# An antibody Fv against an ACT domain-containing protein

The target was an ACT domain-containing protein from Hyphomicrobiales, and its sequence may represent a single domain.

Target sequence: MTNLAQPFVLTLTCDDRAGIVAAVTSQLHVLDTNIVESNQYWDRATNCFFMRIAFTPSGETSADRIERGLAPVLGQFEMQGRLIDCRKVTS

The binder was an antibody Fv with heavy (HC) and light (LC) variable domains, each numbered sequentially. Residues without a chain label belong to the target.

Starting design: VH: EVQLQQSGPELVKPGASVKISCKASGYTNTILYINWMKQSPEKSLEWIGEIRISKGTTTDNQKFKAKATLTVDKSSSTAYMQLKSLTSEDSAVYYCARSDFNYWGQGTSVTVSS VL: DIVLTQSPASLAVSLGQRATISCRASESLDKYGYNPLQWYQQKPGQPPKVLIYAASNLQSGVPARFSGSGSGTDFSLNIHPVEEDDIAMYFCQQNDVDSVTFGGGTKLEIK

Structure prediction before any mutation:
């Protein structure tokens, strides 16, 4: 009974470019997810963009489907990305 | 620098099989998929499928499921596509491309002749 | 699968004039204002090269005489002024999570 909705966490790094947040969030919406938390930072000294997004799937969306759907966006913006499936993590 | 290097041209007989390679280099993102496309003379590109380099998992276009098999050698970051039971309809140039389709291999010409 | 229908199949244009290539999708590609429709140029013996991404964004390093427009189901690639270097095949492409489809292509020639 403790299978409460647990988020996916996506972390991204790249050079800052216009449209990153919009592209990532739009694609997550297409993948039937709900964003729970979003934090972004721009490091002016290195021009690096950092983003962390926690989101929950609607129904049967899998980590594999999310990664496949994000891969084109990650490529377009030359991002390094990591998806963590918190549904597999227990306290 | 990201590069996709494909294997060289193939001249094969009907009924044979061929295995085309696509080596990815200069890439450090663990979320990397290699896409395969077929381009027949005077025809548009057709998507064959994709394979996750780090995992070997695939998503295939049903049209090509019986024709093409996608595999990967994770240690060398090399994707492979095997085409089997070749016919003249399989004569084409085959491309690999990164998930965003901004980086393409140079293409591999496959010619099936009797 | 989403079908992309390009027109015309072949186009001959004088140097310095405008070339317009159309791509129509069988269903709307619009995702909350985002349209994942790309345009590619392919010269003989070479792989495709991206010109435009997300319907209207010029890829880095591509000359400003290339432009894209449209949304939903109707998209256009515009080349003005046309130069000799533009002799090529042009394709539209959509990338959905479950499939990738390409338009039938348009051959551009110089009169």
């Amino acid at each position: 009974m403790t299978n409460l909705a647990q988020p996916f966490v996506l972390t991204l790094t790249c050079d800052d470019r216009a449209g990153i947040v919009a592209a990532v969030t739009s694609q997550l919406h297409v993948l039937d997810t709900n964003i729970v938390e979003s934090n972004q930072y721009w490091d002016r000294a290195t021009n690096c963009f950092f983003m962390r997004i926690a989101f929950t799937p609607s129904g049967e969306t899998s980590a594999d489907r999310i990664e496949r759907g994000l891969a084109p966006v990650l490529g377009q913006f030359e991002m390094q990305g990591r998806l963590i499936d918190c549904r597999k993590v227990t306290s | 620098e990201v590069q996709l290097q494909q294997s060289g041209p193939e001249l094969v007989k009907p009924g044979a099989s061929v295995k085309i390679s696509c080596k990815a280099s200069g890439y450090t993102n663990t979320i990397l998929y290699i896409n395969w496309m077929k381009q027949s003379p005077e025809k548009s590109l057709e998507w064959i499928g994709e394979i996750r380099i780090s995992k070997g998992t695939t998503t295939d276009n049903q049209k090509f499921k019986a024709k093409a098999t996608l595999t990967v050698d994770k240690s060398s970051s090399t994707a492979y596509m095997q085409l089997k039971s070749l016919t003249s309809e399989d004569s084409a140039v085959y491309y690999c491309a990164r998930s965003d389709f901004n980086y393409w291999g140079q293409g591999t010409s496959v010619t099936v002749s009797s | 699968d989403i079908v992309l229908t390009q027109s015309p199949a072949s186009l001959a244009v004088s140097l310095g004039q405008r070339a317009t290539i159309s791509c129509r999708a069988s269903e709307s590609l619009d995702k909350y204002g985002y349209n994942p429709l790309q345009w590619y140029q392919q010269k003989p013996g070479q792989p495709p090269k991206v010109l435009i991404y997300a319907a209207s964004n010029l890829q880095s390093g591509v000359p400003a005489r290339f432009s894209g427009s449209g949304s939903g189901t109707d998209f256009s690639l515009n080349i003005h002024p046309v130069e000799e270097d533009d002799i090529a095949m042009y394709f539209c492409q959509q990338n959905d999570v479950d499939s990738v489809t390409f338009g039938g292509g348009t051959k551009l020639e110089i009169k």

The site spanned two helices, one bearing Ser26, Gln27 and Val30 and the other running from Ala63 to Phe77, together with the loop and strand that follow. The second helix presented a charged patch (Asp64, Arg65, Glu67, Arg68) and then a stretch of small, nonpolar residues (Ala71, Pro72, Gly75).

All structures and changes in binding were predicted by computer, and none was measured in the laboratory. Each mutant was built on the best design so far, the incumbent, and compared with it.

## HC Asn29Ser and LC Tyr34Phe

HC Asn29, in CDR-H1, hydrogen-bonded to the backbone of Met79, while LC Tyr34, in CDR-L1, had no steady contact. The double mutant showed improved predicted binding and became the incumbent.

HC Ser29 only grazed the target, but LC Phe34 packed on Val30, and HC Tyr27 engaged Leu74, Gly75 and Glu78. Polar links to Gln80, Glu67 and Gln76 lapsed. Losing a hydroxyl may have suited the LC ring to a nonpolar surface, although the two replacements were not separated here.

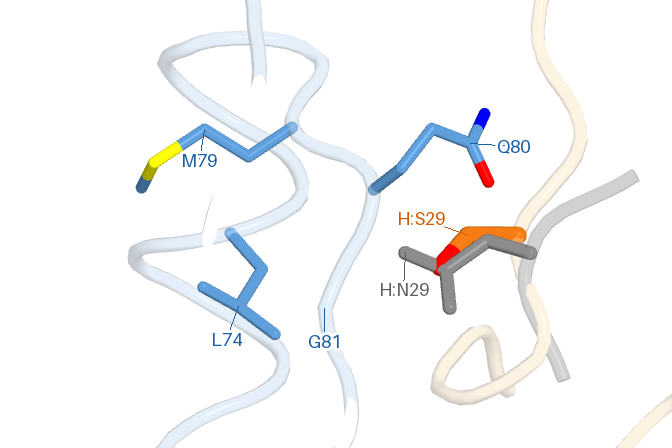
HC Asn29Ser beside Leu74, Met79, Gln80 and Gly81, with the old side chain gray, the new one orange and target residues blue. The close-ups each come from a single predicted structure, whose polar contacts are dashed; a bond that most other predictions lack is treated as absent in the text.

## HC Thr57His, HC Asp100Ser and LC Lys31Val

HC Thr57 brushed Asp64, and LC Lys31 lay against Val30. HC Asp100, in CDR-H3, packed on Pro72 and Gly75 and hydrogen-bonded to the Gln76 backbone. With all three replaced, the modelled complex seemed far more loosely bound.

HC His57 remained peripheral, HC Ser100 kept the packing without the hydrogen bond, and LC Val31 touched Ser26, His29 and Val30. HC Tyr27 lost its contacts. Any of the replacements could have been responsible.

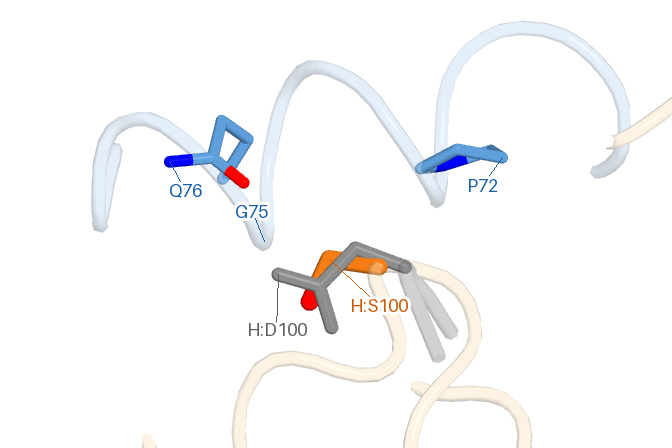
HC Asp100Ser with Pro72, Gly75 and Gln76.

## HC Tyr33Val, HC Arg52Tyr and LC Asp98Gln

HC Tyr33 rested on Arg68 and Ala71, while HC Arg52 and LC Asp98 formed salt bridges with Glu67 and Arg65, respectively. The prediction for this mutant was a large reduction in binding.

No reliable pose emerged. Removing a ring and two charge pairs at once plausibly left too little to hold the charged patch.

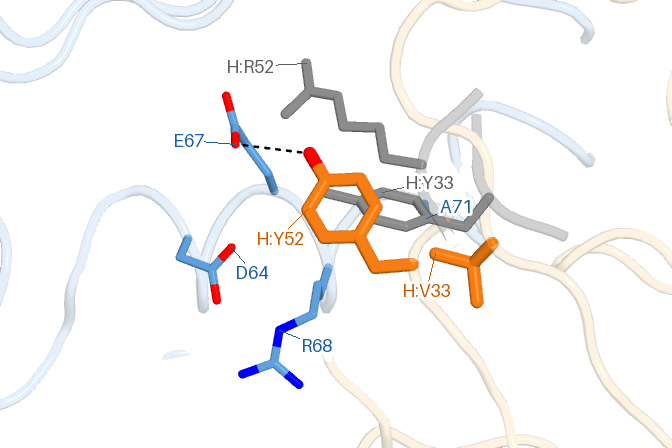
HC Tyr33Val and HC Arg52Tyr near Asp64, Glu67, Arg68 and Ala71.

## HC Tyr33Leu

Here only the CDR-H1 ring lying on Arg68 and Ala71 was replaced. HC Tyr33Leu was expected to weaken binding greatly.

Again the Fv could not be placed with confidence. Hydrophobicity alone was apparently insufficient: a flat ring can lie along an arginine side chain in a way that branched leucine cannot.

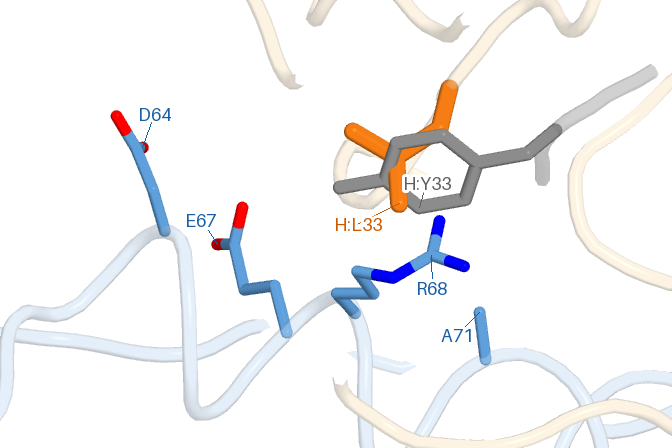
HC Tyr33Leu near Asp64, Glu67, Arg68 and Ala71.

## HC Tyr33Phe, HC Arg52Asn and LC Asn95Arg

This mutant altered the same ring, the CDR-H2 arginine paired with Glu67, and a CDR-L3 asparagine that skimmed Pro72. Against the target, it was predicted to perform better than the incumbent, and all three replacements were carried forward.

HC Phe33 covered Glu67, Arg68 and Ala71, HC Asn52 hydrogen-bonded to Asp64 and Glu67, and LC Arg95 packed on Pro72. HC Lys55 regained a salt bridge to Glu67, HC Thr57 bonded to Asp64 and HC Ile31 reached Arg82, while HC Tyr27 disengaged. The credit could not be divided, but the ring's hydroxyl appeared dispensable, and a short amide may have let neighboring donors approach the two acids.

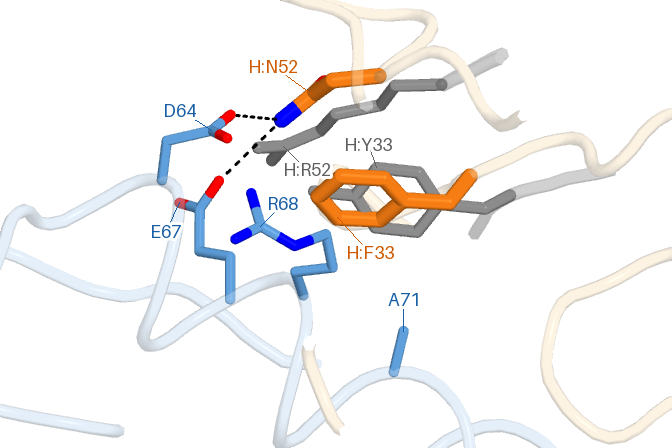
HC Tyr33Phe and HC Arg52Asn with Asp64, Glu67, Arg68 and Ala71.

## HC Arg98Lys

HC Arg98, in CDR-H3, packed on Gly75, hydrogen-bonded to its backbone and formed a salt bridge with Glu78. In the lysine mutant, the computed association was much weaker than in the incumbent.

HC Lys98 scarcely reached Gly75, both HC Asn102 and LC Gln59 lost hydrogen bonds to Gln76, and HC Ser99 left Pro72. Since the charge was conserved, the reach and multiple donors of the guanidinium group probably mattered.

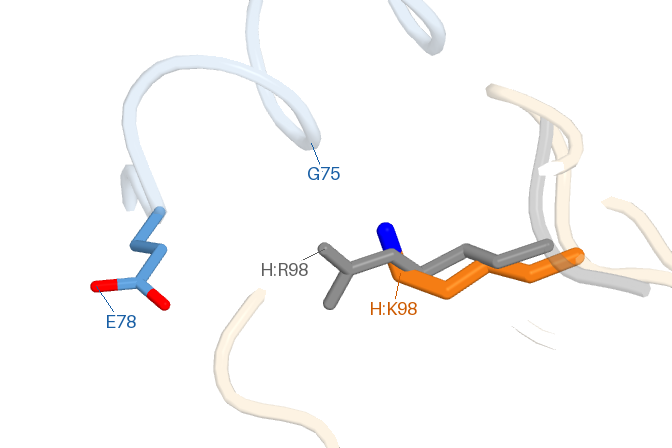
HC Arg98Lys with Gly75 and Glu78.

## HC Thr57Ser and HC Tyr103Asp

HC Thr57 hydrogen-bonded to Asp64, and HC Tyr103 made glancing contact with Glu78. The double mutant showed reduced predicted binding.

HC Ser57 preserved its bond, but HC Asp103 had no steady partner. The salt bridge from HC Arg98 to Glu78 disappeared, as did the packing of HC Ile31 on Arg82. A new carboxylate may have repelled Glu78 or competed for the arginine, though it was not tested alone.

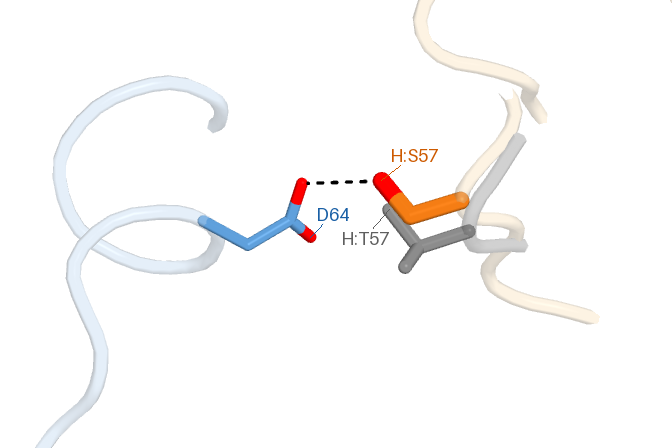
HC Thr57Ser with Asp64.

## LC Tyr53Trp

LC Tyr53, a framework residue, packed on Gln76. With tryptophan there, the modelled complex seemed about as tightly bound, and tyrosine was retained.

The larger ring also reached Phe77, so added contact did not necessarily bring a predicted gain.

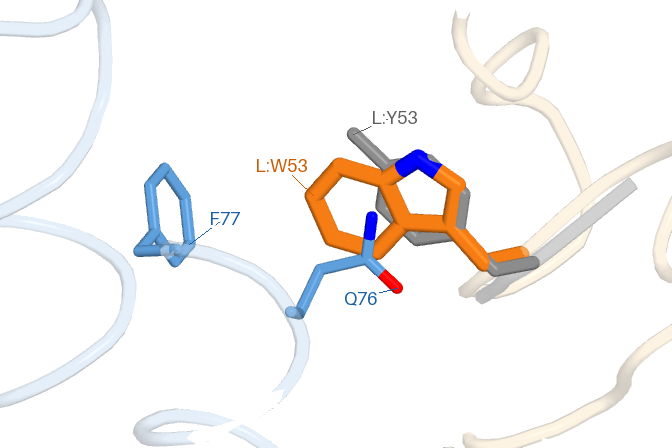
LC Tyr53Trp with Gln76 and Phe77.

## LC Lys31Gly

LC Lys31 lay against Val30 on the first helix. The prediction for removing its side chain was enhanced binding, and this mutant became the incumbent.

LC Gly31 hardly touched Val30, and LC Tyr32 left His29. However, LC Phe34 gained packing on Ala23 and Gln27, and its backbone hydrogen-bonded to Gln27. Glycine's small size or flexibility probably let CDR-L1 settle its ring against the helix.

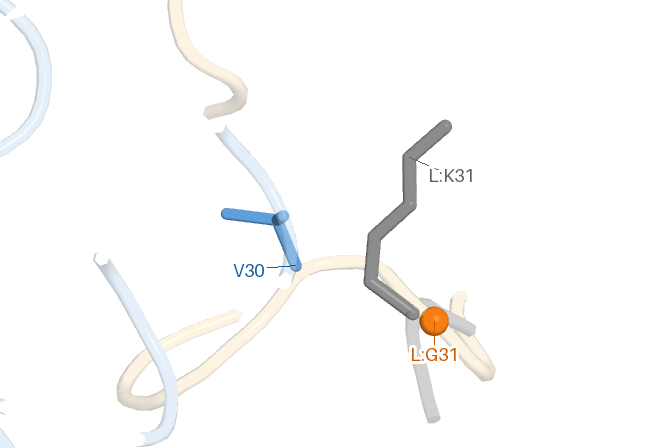
LC Lys31Gly with Val30.

## HC Thr59Ser

HC Thr59, in CDR-H2, both packed on Arg68 and hydrogen-bonded to it. HC Thr59Ser was expected to leave binding essentially as it was, and it was not adopted.

Serine kept the packing but lost the bond, which suggested that this bond contributed little.

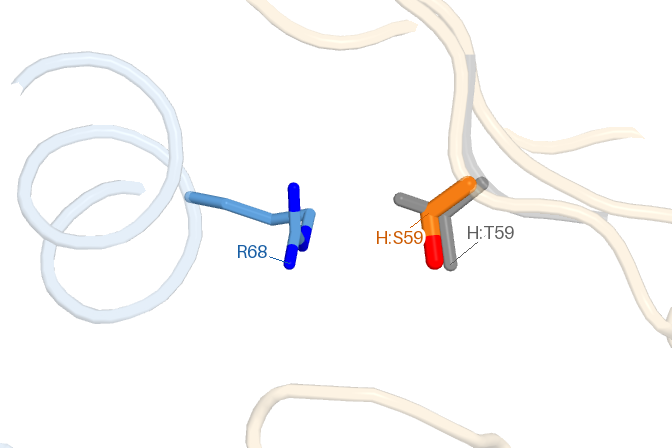
HC Thr59Ser with Arg68.

## HC Ser29Asn

HC Ser29 grazed Met79, Gln80 and Gly81, and this replacement restored the starting residue. The mutant was predicted to perform on par with the incumbent, so serine stayed.

Asparagine recovered its hydrogen bond to the Met79 backbone without evident benefit. This pointed to LC Tyr34Phe as the likelier source of the first mutant's gain, although the background had since changed.

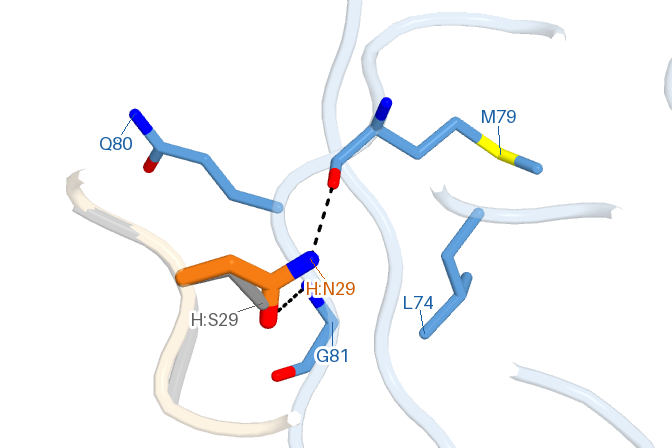
HC Ser29Asn with Leu74, Met79, Gln80 and Gly81.

## HC Leu32Phe and LC Ala55Ile

Neither HC Leu32 in CDR-H1 nor LC Ala55 in CDR-L2 touched the target steadily. In the double mutant, the computed association was about as strong as in the incumbent, which was kept.

Both larger side chains stayed clear of the target, presumably explaining the indifference, though HC Ile31 added packing on Ala71.

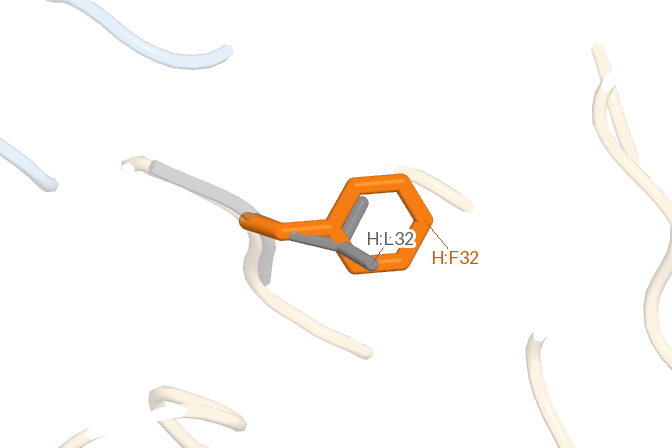
HC Leu32Phe, with no target residue close enough to be drawn.

## HC Ser29Thr and HC Arg98Asn

HC Ser29 lay at the edge of the site near Met79, while HC Arg98 packed on Gly75 and bonded to its backbone. This mutant showed greatly reduced predicted binding.

HC Thr29 hydrogen-bonded to the Met79 backbone, but HC Asn98 made no steady contact. Given the earlier lysine result, loss of the arginine was the probable cause.

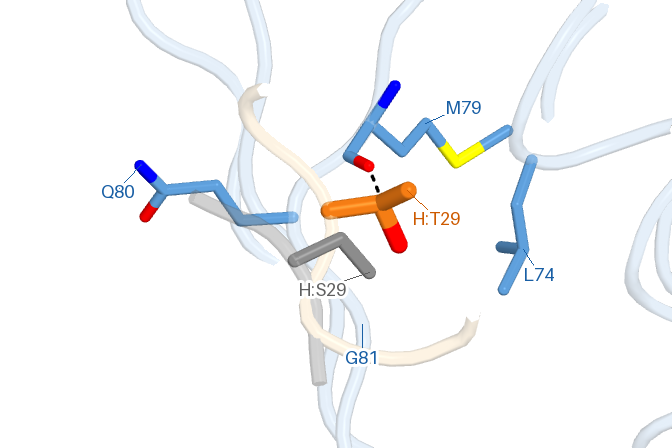
HC Ser29Thr with Leu74, Met79, Gln80 and Gly81.

## HC Ser54Asn and HC Thr59Ser

In CDR-H2, HC Ser54 had no steady partner, and HC Thr59 packed on and bonded to Arg68. With both replaced, the modelled complex seemed just as tightly bound, and neither change was kept.

HC Asn54 remained out of contact, and HC Ser59 again retained only the packing.

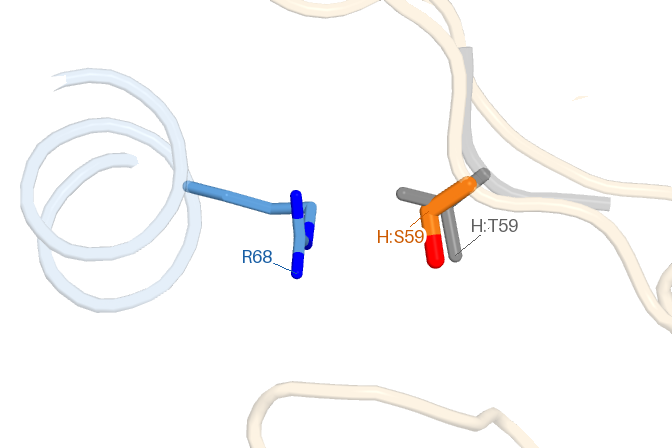
HC Thr59Ser, from the double mutant, with Arg68.

## HC Ser54Asn

The same serine, which had no regular target contact, was next replaced alone. The prediction was no appreciable effect on binding, and the incumbent stood.

Asparagine found no partner either, consistent with a position outside the interface.

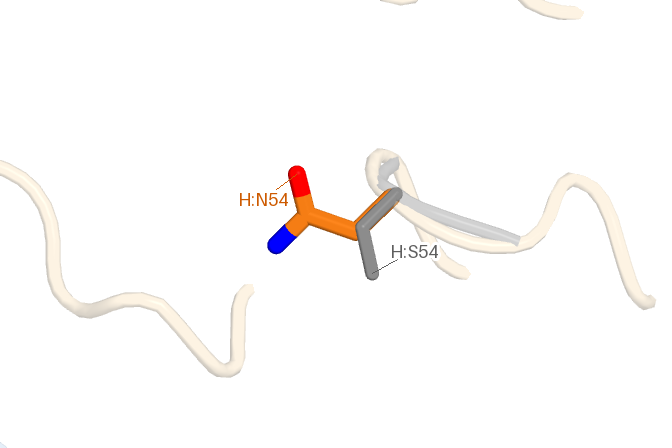
HC Ser54Asn, with no target residue near enough to be drawn.

## LC Gly31Ile

LC Gly31 made only faint contact with Val30. LC Gly31Ile was expected to weaken binding greatly.

Isoleucine packed on Ser26 and Val30, and LC Tyr32 returned to His29, but LC Phe34 lost its packing on Gln27 and Val73 and its backbone bond to Gln27. This largely reversed the glycine effect, suggesting that a side chain here hindered the seating of the ring. Valine may have done likewise in the earlier triple mutant.

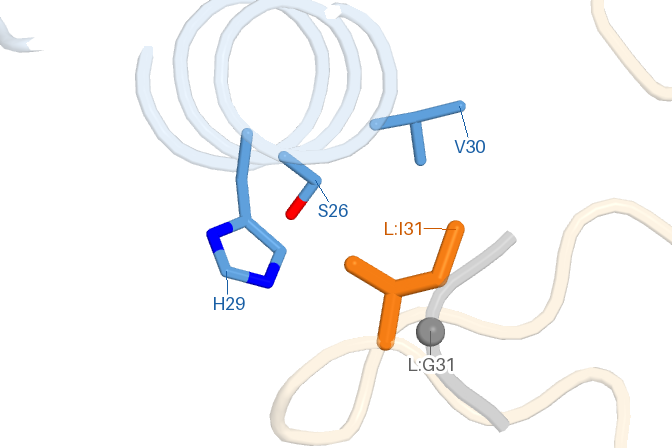
LC Gly31Ile with Ser26, His29 and Val30, the old binder laid onto the new pose.

## The final design and what the target wants

The best design overall was the LC Lys31Gly mutant, which also carried HC Asn29Ser, HC Tyr33Phe, HC Arg52Asn, LC Tyr34Phe and LC Asn95Arg. Its interface was modelled with confidence, and it was predicted to bind far better than the starting Fv.

Final design: VH: EVQLQQSGPELVKPGASVKISCKASGYTSTILFINWMKQSPEKSLEWIGEINISKGTTTDNQKFKAKATLTVDKSSSTAYMQLKSLTSEDSAVYYCARSDFNYWGQGTSVTVSS VL: DIVLTQSPASLAVSLGQRATISCRASESLDGYGFNPLQWYQQKPGQPPKVLIYAASNLQSGVPARFSGSGSGTDFSLNIHPVEEDDIAMYFCQQRDVDSVTFGGGTKLEIK

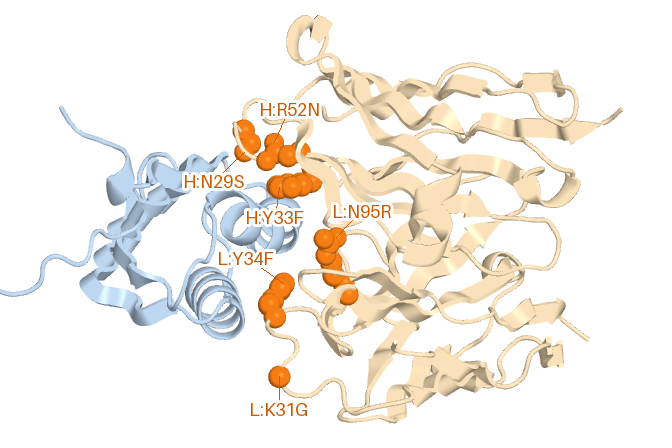
The final complex, with the target pale blue, the binder pale orange and side chains that differ from the start as orange spheres.

The predictions favored three anchors: an aromatic ring at HC 33 over Arg68 and Ala71, arginine at HC 98 against Gly75, and phenylalanine at LC 34. That last ring lay between the helices, among Ala23, Gln27, Val73, Gln76 and Phe77, and apparently needed glycine at LC 31 to sit there.

Supporting contacts, not tested singly, matched the charged patch. HC Asn52, HC Lys55 and HC Thr57 offered donors to Asp64 and Glu67, while LC Asp98 paired with Arg65 and Arg68. Nearby, LC Arg95 covered Pro72. The replacements tried at HC 32, 54 and 59 and LC 53 and 55 made little predicted difference, as did asparagine for serine at HC 29.

The predictions argued against aliphatic residues at HC 33, substitutes for HC Arg98 (even lysine), bulk at LC 31 and, less certainly, an acid at HC 103 near Glu78.